A minibinder for a DUF3168 domain-containing protein

The target was a DUF3168 domain-containing protein from Bacillota.

Target sequence: MIEVIIKNYLDSHLDVPSFLERPEKPPKQYILIEKTGSSKNDHINSATLAFQSYAESLFEAATLNEKLKNALEELIYEANVSKAKLNTDYNFTDPETKEYRYQAVYDFTF

Starting binder sequence: YSRRQYVFFAEAYPEAAREMLEELERRGLRGEDARRVRRAAEEVKREAERVVEEAEELDEEELERRVERIEAGFDAALRMFLELVRQ

Here is the predicted structure of the unmutated complex.
Amino acid sequence: MIEVIIKNYLDSHLDVPSFLERPEKPPKQYILIEKTGSSKNDHINSATLAFQSYAESLFEAATLNEKLKNALEELIYEANVSKAKLNTDYNFTDPETKEYRYQAVYDFTF
Amino acid sequence: YSRRQYVFFAEAYPEAAREMLEELERRGLRGEDARRVRRAAEEVKREAERVVEEAEELDEEELERRVERIEAGFDAALRMFLELVRQ
């Protein structure tokens, strides 16, 4: 639910496609969205989502991660999301596959 | 992360910094702000190369701290670069 709302938002604001599941034939650059936790307290929904920015180089992955974060900072103005807060982000490249990726972890209230 | 993974991360930053420097040049970006970005990227590159050279002599905690500083420095340089590109 929230991850679908955010996927649609990112697809309309970034030039790079986003996915909720790893595609079998991924494009050269893409964002993978994973929900890592959620809760509901007193009719307030919270969710933690991880966003992985994939690219063909570390520089490109880091660049996509920055563009992703900029887009998410504006989410609360355009969607039914009351809070979007960066928890942490970091280089998340897989050393064995040399898949260059950055991960950004966000906490949402909606 | 393991020692081996931290060394891999340190090894990736020289190329990433070089790519940033090449993009600055390709775009013809000049001036004081461009020089600041270039200096920051060059510092990241030098520190990453030193960490790779010294890796076997560093304990795991020191290796981790230096790689994290390299990453933070790279991310800061990248944000300055992207701000400059948007002007």

Every structure described here, like every gain, loss or neutral result, was computed rather than measured.

The first trial made the mutation Q5F in helix 1 of the binder, and predicted binding was essentially unchanged. Glutamine already lay against target P95, and the aromatic ring simply took over that contact. The starting design remained the baseline, the best design so far and the one on which each new mutation was made.

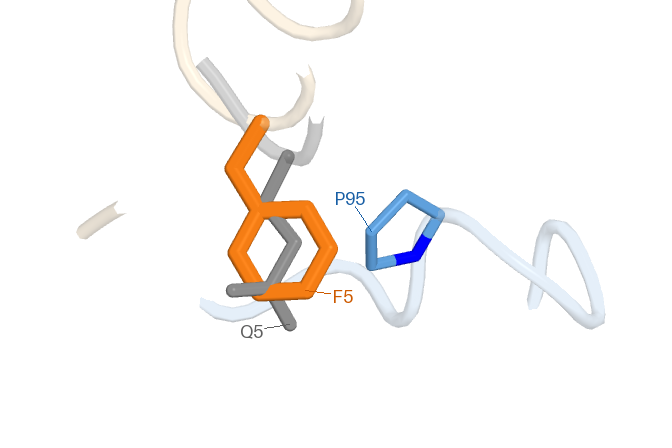
Q5F beside target P95, with the old side chain in gray, the new one in orange and the target in blue. In every panel, a dashed line is a polar contact in that particular model; only those that persist from model to model count as bonds in the text.

F81Y, in helix 3, ranked about level with the baseline and was not kept. Phenylalanine had packed against target F59, whereas tyrosine only grazed it. New contacts of binder E23 with target F59, and of binder F74 with target A62, may have made up the difference.

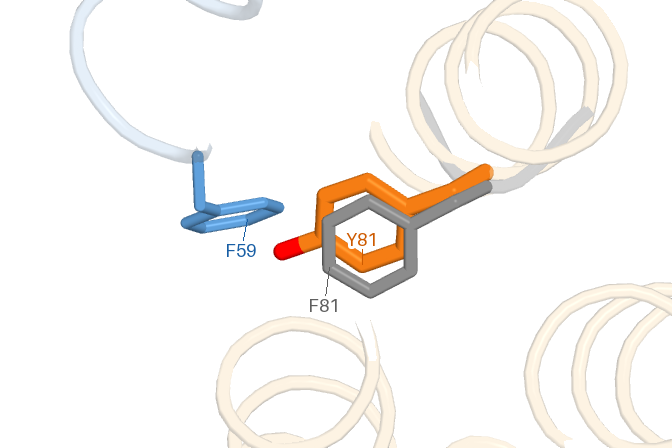
F81Y with target F59.

With E23Y in helix 1, predicted binding was reduced. Glutamate had only brushed target F59, and the bulkier tyrosine found no lasting partner. So small a change in contacts did not readily explain the loss.

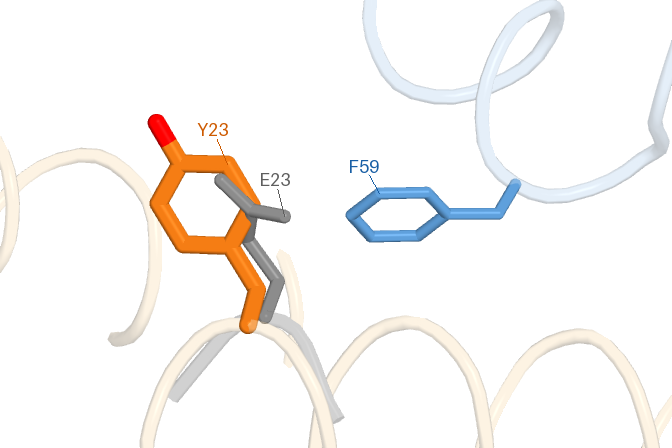
E23Y with target F59.

The helix 1 mutation A16W brought a large predicted loss. Alanine had fitted its methyl group against target L58 and F59, but with tryptophan the binder could not be placed reliably on the target. The likely reason was a lack of room for an indole ring.

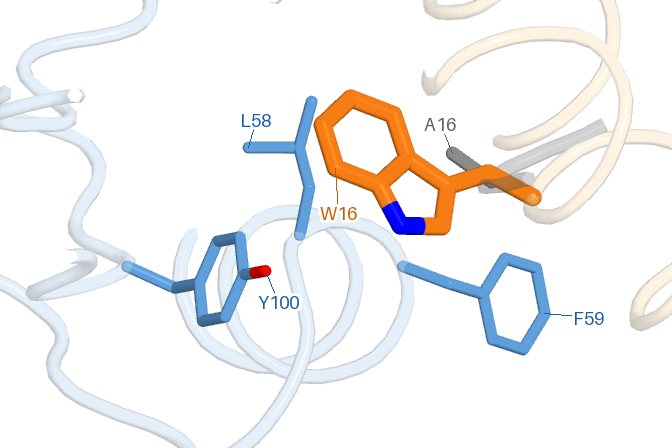
A16W with target L58, F59 and Y100.

F74S, in helix 3, ranked lower. Phenylalanine had rested on target F59, while serine made no consistent contact. A small polar group was presumably a poor substitute for a ring beside this hydrophobic surface.

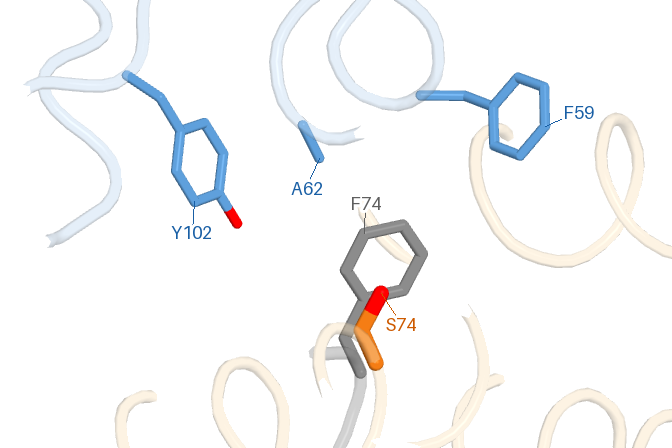
F74S with target F59, A62 and Y102.

Predicted binding was about the same after F8R in helix 1. Phenylalanine had touched T93, P95 and K98 in a target loop, and arginine retained only P95, while binder D75 gained packing against target Y102. The ring's wider contacts appeared dispensable.

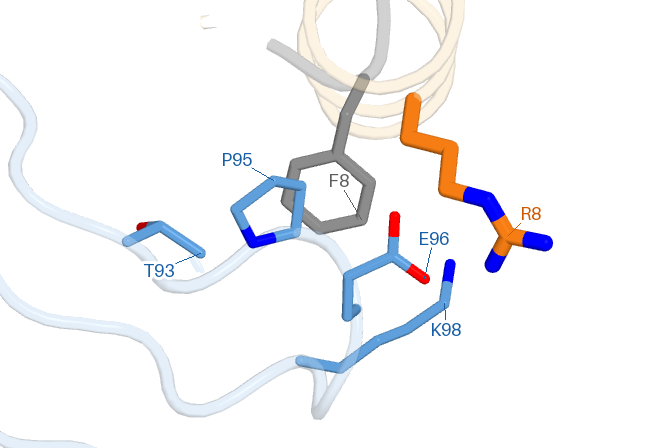
F8R with target T93, P95, E96 and K98.

The charge reversal E71K in helix 3 was predicted to be neutral. Glutamate had packed against target N91 and hydrogen-bonded to its backbone. Lysine instead lay against target Y90 and formed a salt bridge and a backbone hydrogen bond with target D89. Elsewhere, binder F74 met target A62, and binder D75 sat near the like charge of target E66. These exchanges may have roughly cancelled.

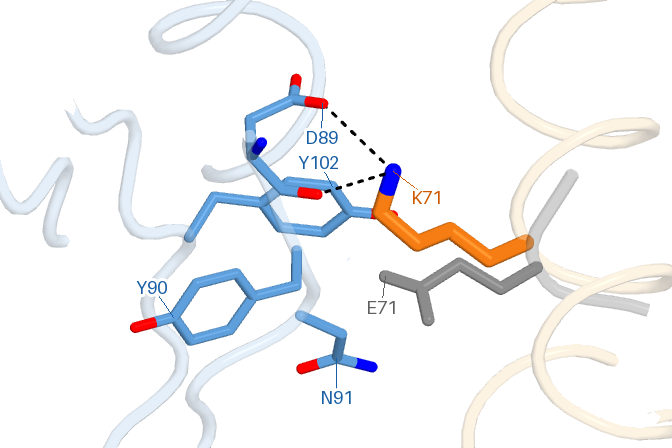
E71K with target D89, Y90, N91 and Y102.

F9R, in helix 1, left the ranking much as it was. The ring's packing against target N91 and T93 gave way to a marginal contact with N91. Binder A12 gained a contact with target L58, which perhaps compensated.

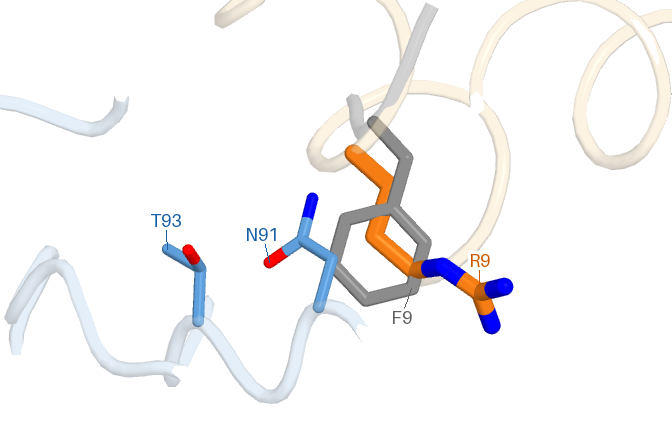
F9R with target N91 and T93.

E71Q produced no clear predicted gain or loss. The uncharged amide lost glutamate's hydrogen bond to the backbone of target N91 and scarcely reached that residue, while binder L82 picked up target T63. As with lysine, the result suggested that this baseline did not depend on a negative charge at position 71.

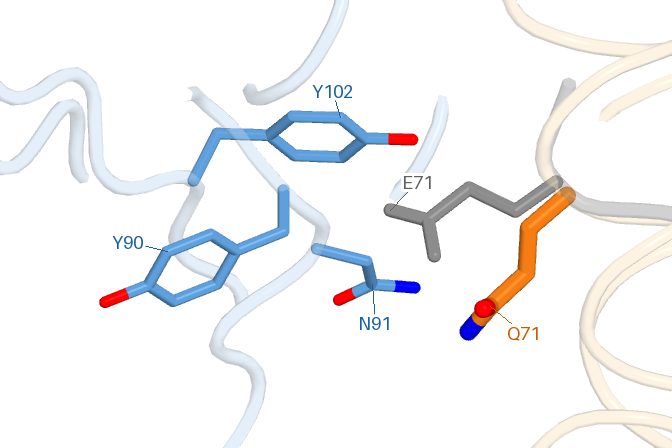
E71Q with target Y90, N91 and Y102.

F8I also left predicted binding effectively unchanged. The branched aliphatic side chain kept target P95 and gave up T93 and K98, just as the chemically very different arginine had. The starting design was still the baseline.

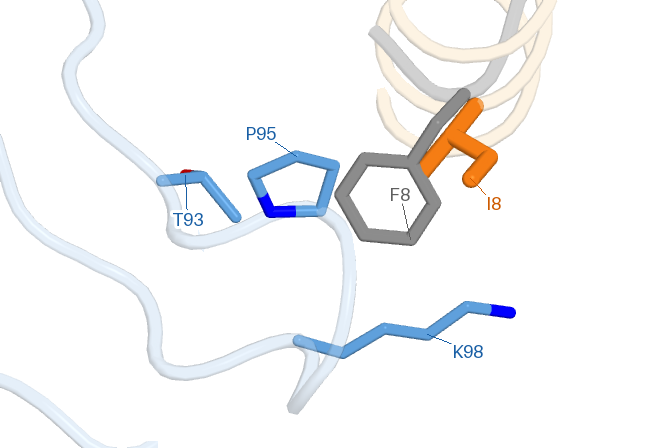
F8I with target T93, P95 and K98.

D75L, in helix 3, improved predicted binding and became the baseline. Aspartate had hydrogen-bonded to target Y102, and leucine packed against it instead. Binder E71 took over as the tyrosine's hydrogen-bond partner, and binder F74 gained a contact with target A62. The benefit plausibly came from giving the tyrosine a nonpolar neighbour while keeping it hydrogen-bonded, and perhaps from removing a negative charge near target E66.

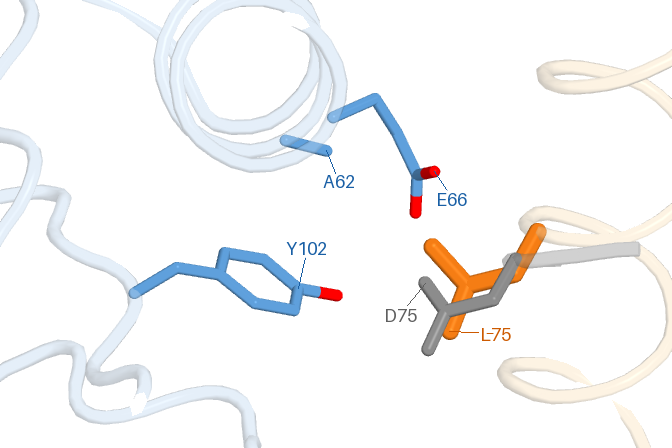
D75L with target A62, E66 and Y102.

On this baseline, F8W ranked about the same. Phenylalanine now touched target Y100 as well as T93, P95 and K98, and the larger tryptophan reached the same residues. The salt bridge between binder R4 and target E96 disappeared, with no evident net cost.

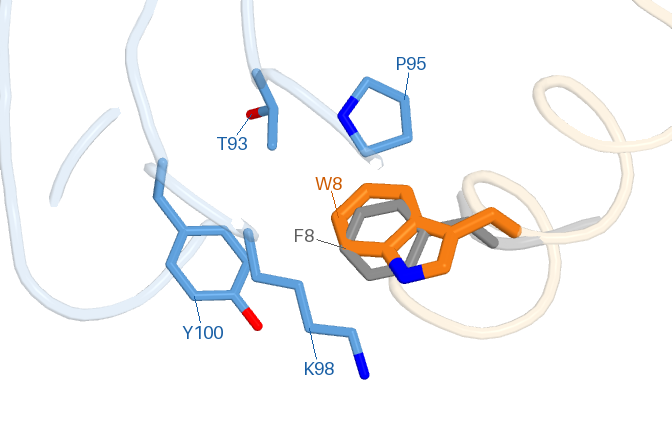
F8W with target T93, P95, K98 and Y100.

Y13F, in helix 1, gave a large predicted gain and joined D75L in the baseline. Both rings packed against target L58, and the only added contact was between binder L82 and target T63. Tyrosine had hydrogen-bonded to target N91 in the starting design but no longer did so after D75L. Removing its hydroxyl may therefore have avoided the cost of burying an unpaired polar group, although the contacts alone did not account for the size of the gain.

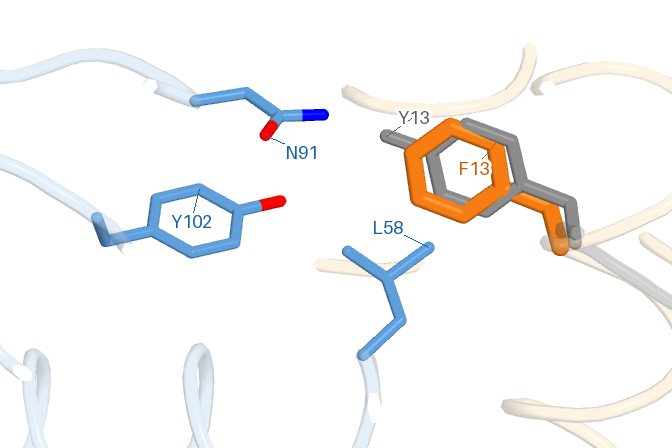
Y13F with target L58, N91 and Y102.

E71D sharply reduced predicted binding. Aspartate, one methylene shorter, kept the hydrogen bond to target Y102. However, binder Y1 lost its hydrogen bond to the backbone of target T93, and binder Y1 and F9 both lost contact with target P95. Binder F8 and A12 gained contacts with target T93 and L58, respectively. Holding the same bond with a shorter side chain may have shifted the binder unfavorably against the target loop.

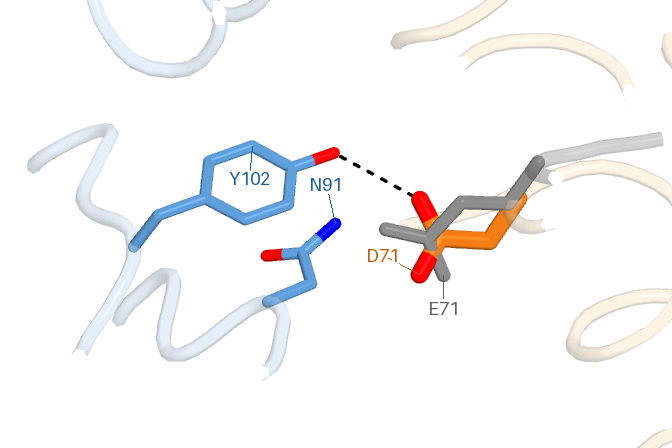
E71D with target N91 and Y102.

The design carrying F8Y ranked lower than the baseline. Tyrosine preserved the packing against target P95 and K98 and added a hydrogen bond to target Y100, while binder L82 lost target T63. The new bond may not have repaid the cost of taking the hydroxyl out of water, but the cause was uncertain.

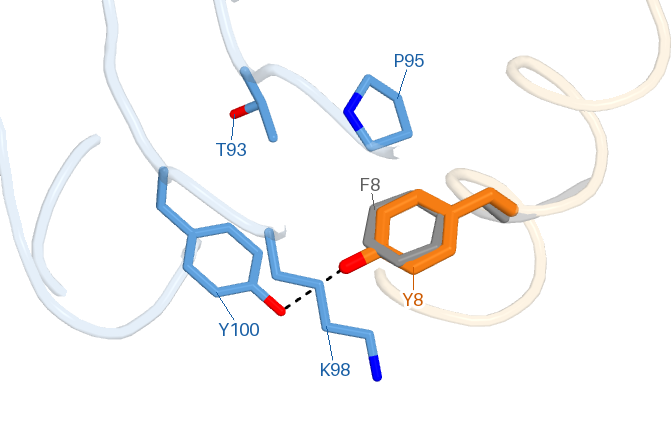
F8Y with target T93, P95, K98 and Y100.

A72R, in helix 3, had no appreciable effect on predicted binding. Neither alanine nor arginine engaged the target persistently, which probably explained the tolerance for added size and charge. The salt bridge from binder R4 to target E96 was again lost without apparent penalty.

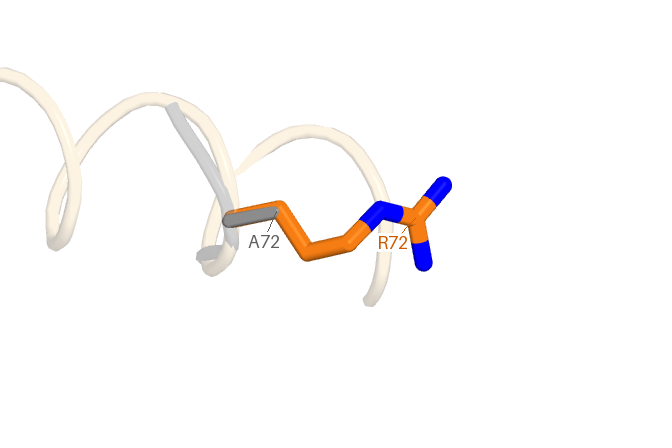
A72R, with no target residue near enough to be drawn.

After E23Q, predicted binding stayed about level. Glutamate had no stable target contact in this baseline, whereas glutamine lay against target F59. That extra contact seemed to contribute little, and the mutation was not retained.

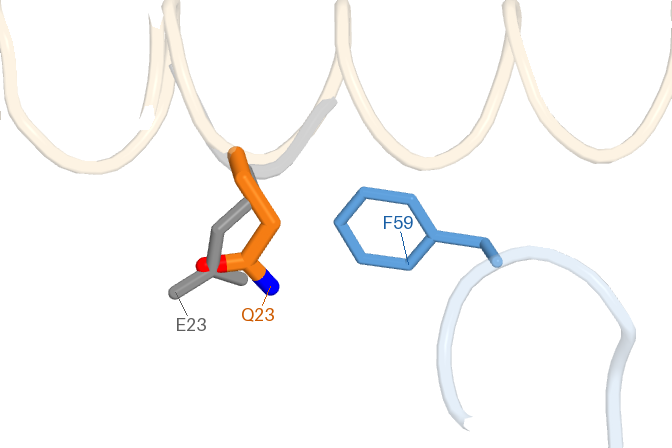
E23Q with target F59.

F9D resulted in a predicted loss. Aspartate hydrogen-bonded to target N91 but gave up the ring's packing against N91, T93 and P95. Binder Y1 also lost its hold on target T93 and P95, and binder L82 left target T63, although binder F8 gained T93. Since arginine had been tolerated here on the earlier baseline, the short reach or negative charge of aspartate may have mattered more than loss of the ring itself.

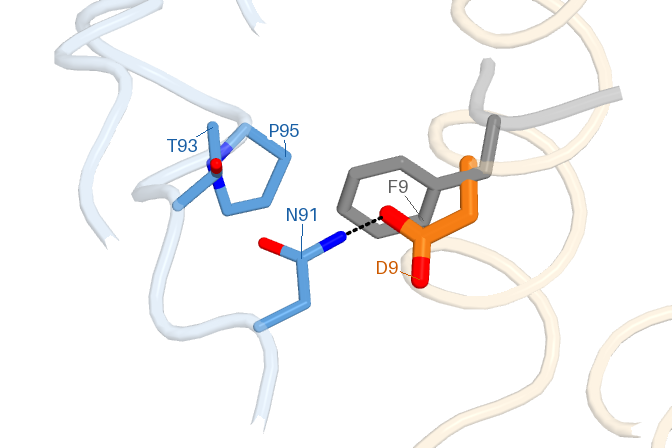
F9D with target N91, T93 and P95.

The best design overall carried D75L and Y13F. It ranked far higher than the starting design, and its interface was predicted with confidence.

Final binder sequence: YSRRQYVFFAEAFPEAAREMLEELERRGLRGEDARRVRRAAEEVKREAERVVEEAEELDEEELERRVERIEAGFLAALRMFLELVRQ

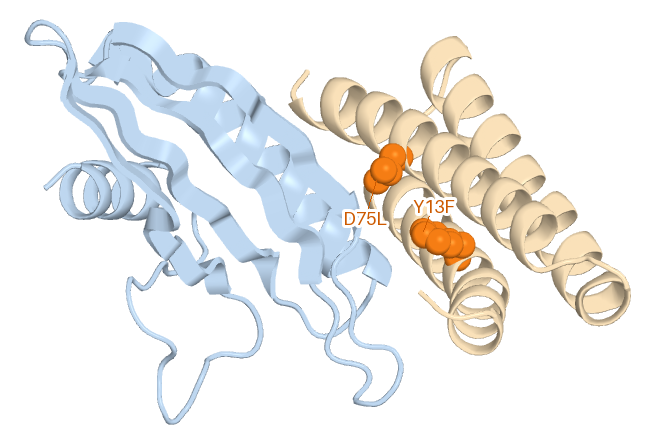
The final complex, with the target in pale blue, the binder in pale orange and the mutated side chains F13 and L75 as orange spheres.

The predictions favored a binder that covered the target's L58 and F59 patch and its Y102 with well-fitted nonpolar side chains. On the binder, this meant phenylalanine rather than tyrosine at 13, small alanine at 16, phenylalanine rather than serine at 74, and leucine rather than aspartate at 75. Binder M20, L78 and L82 extended the modelled packing along the target helix, while binder E19 hydrogen-bonded to target S57 and binder R79 formed a salt bridge with target E66, though none of these was varied.

Beside the target loop around P95, the predictions were more permissive. Binder positions 5, 8 and 9 each accepted a different kind of side chain, but none gained from it. Position 71 appeared to need length more than a particular charge, although lysine and glutamine were tried only before that position engaged target Y102. The choices to avoid, by these predictions, were above all great bulk at 16 and the shorter acid at 71, followed by aspartate at 9, serine at 74 and tyrosine at 8 or 23.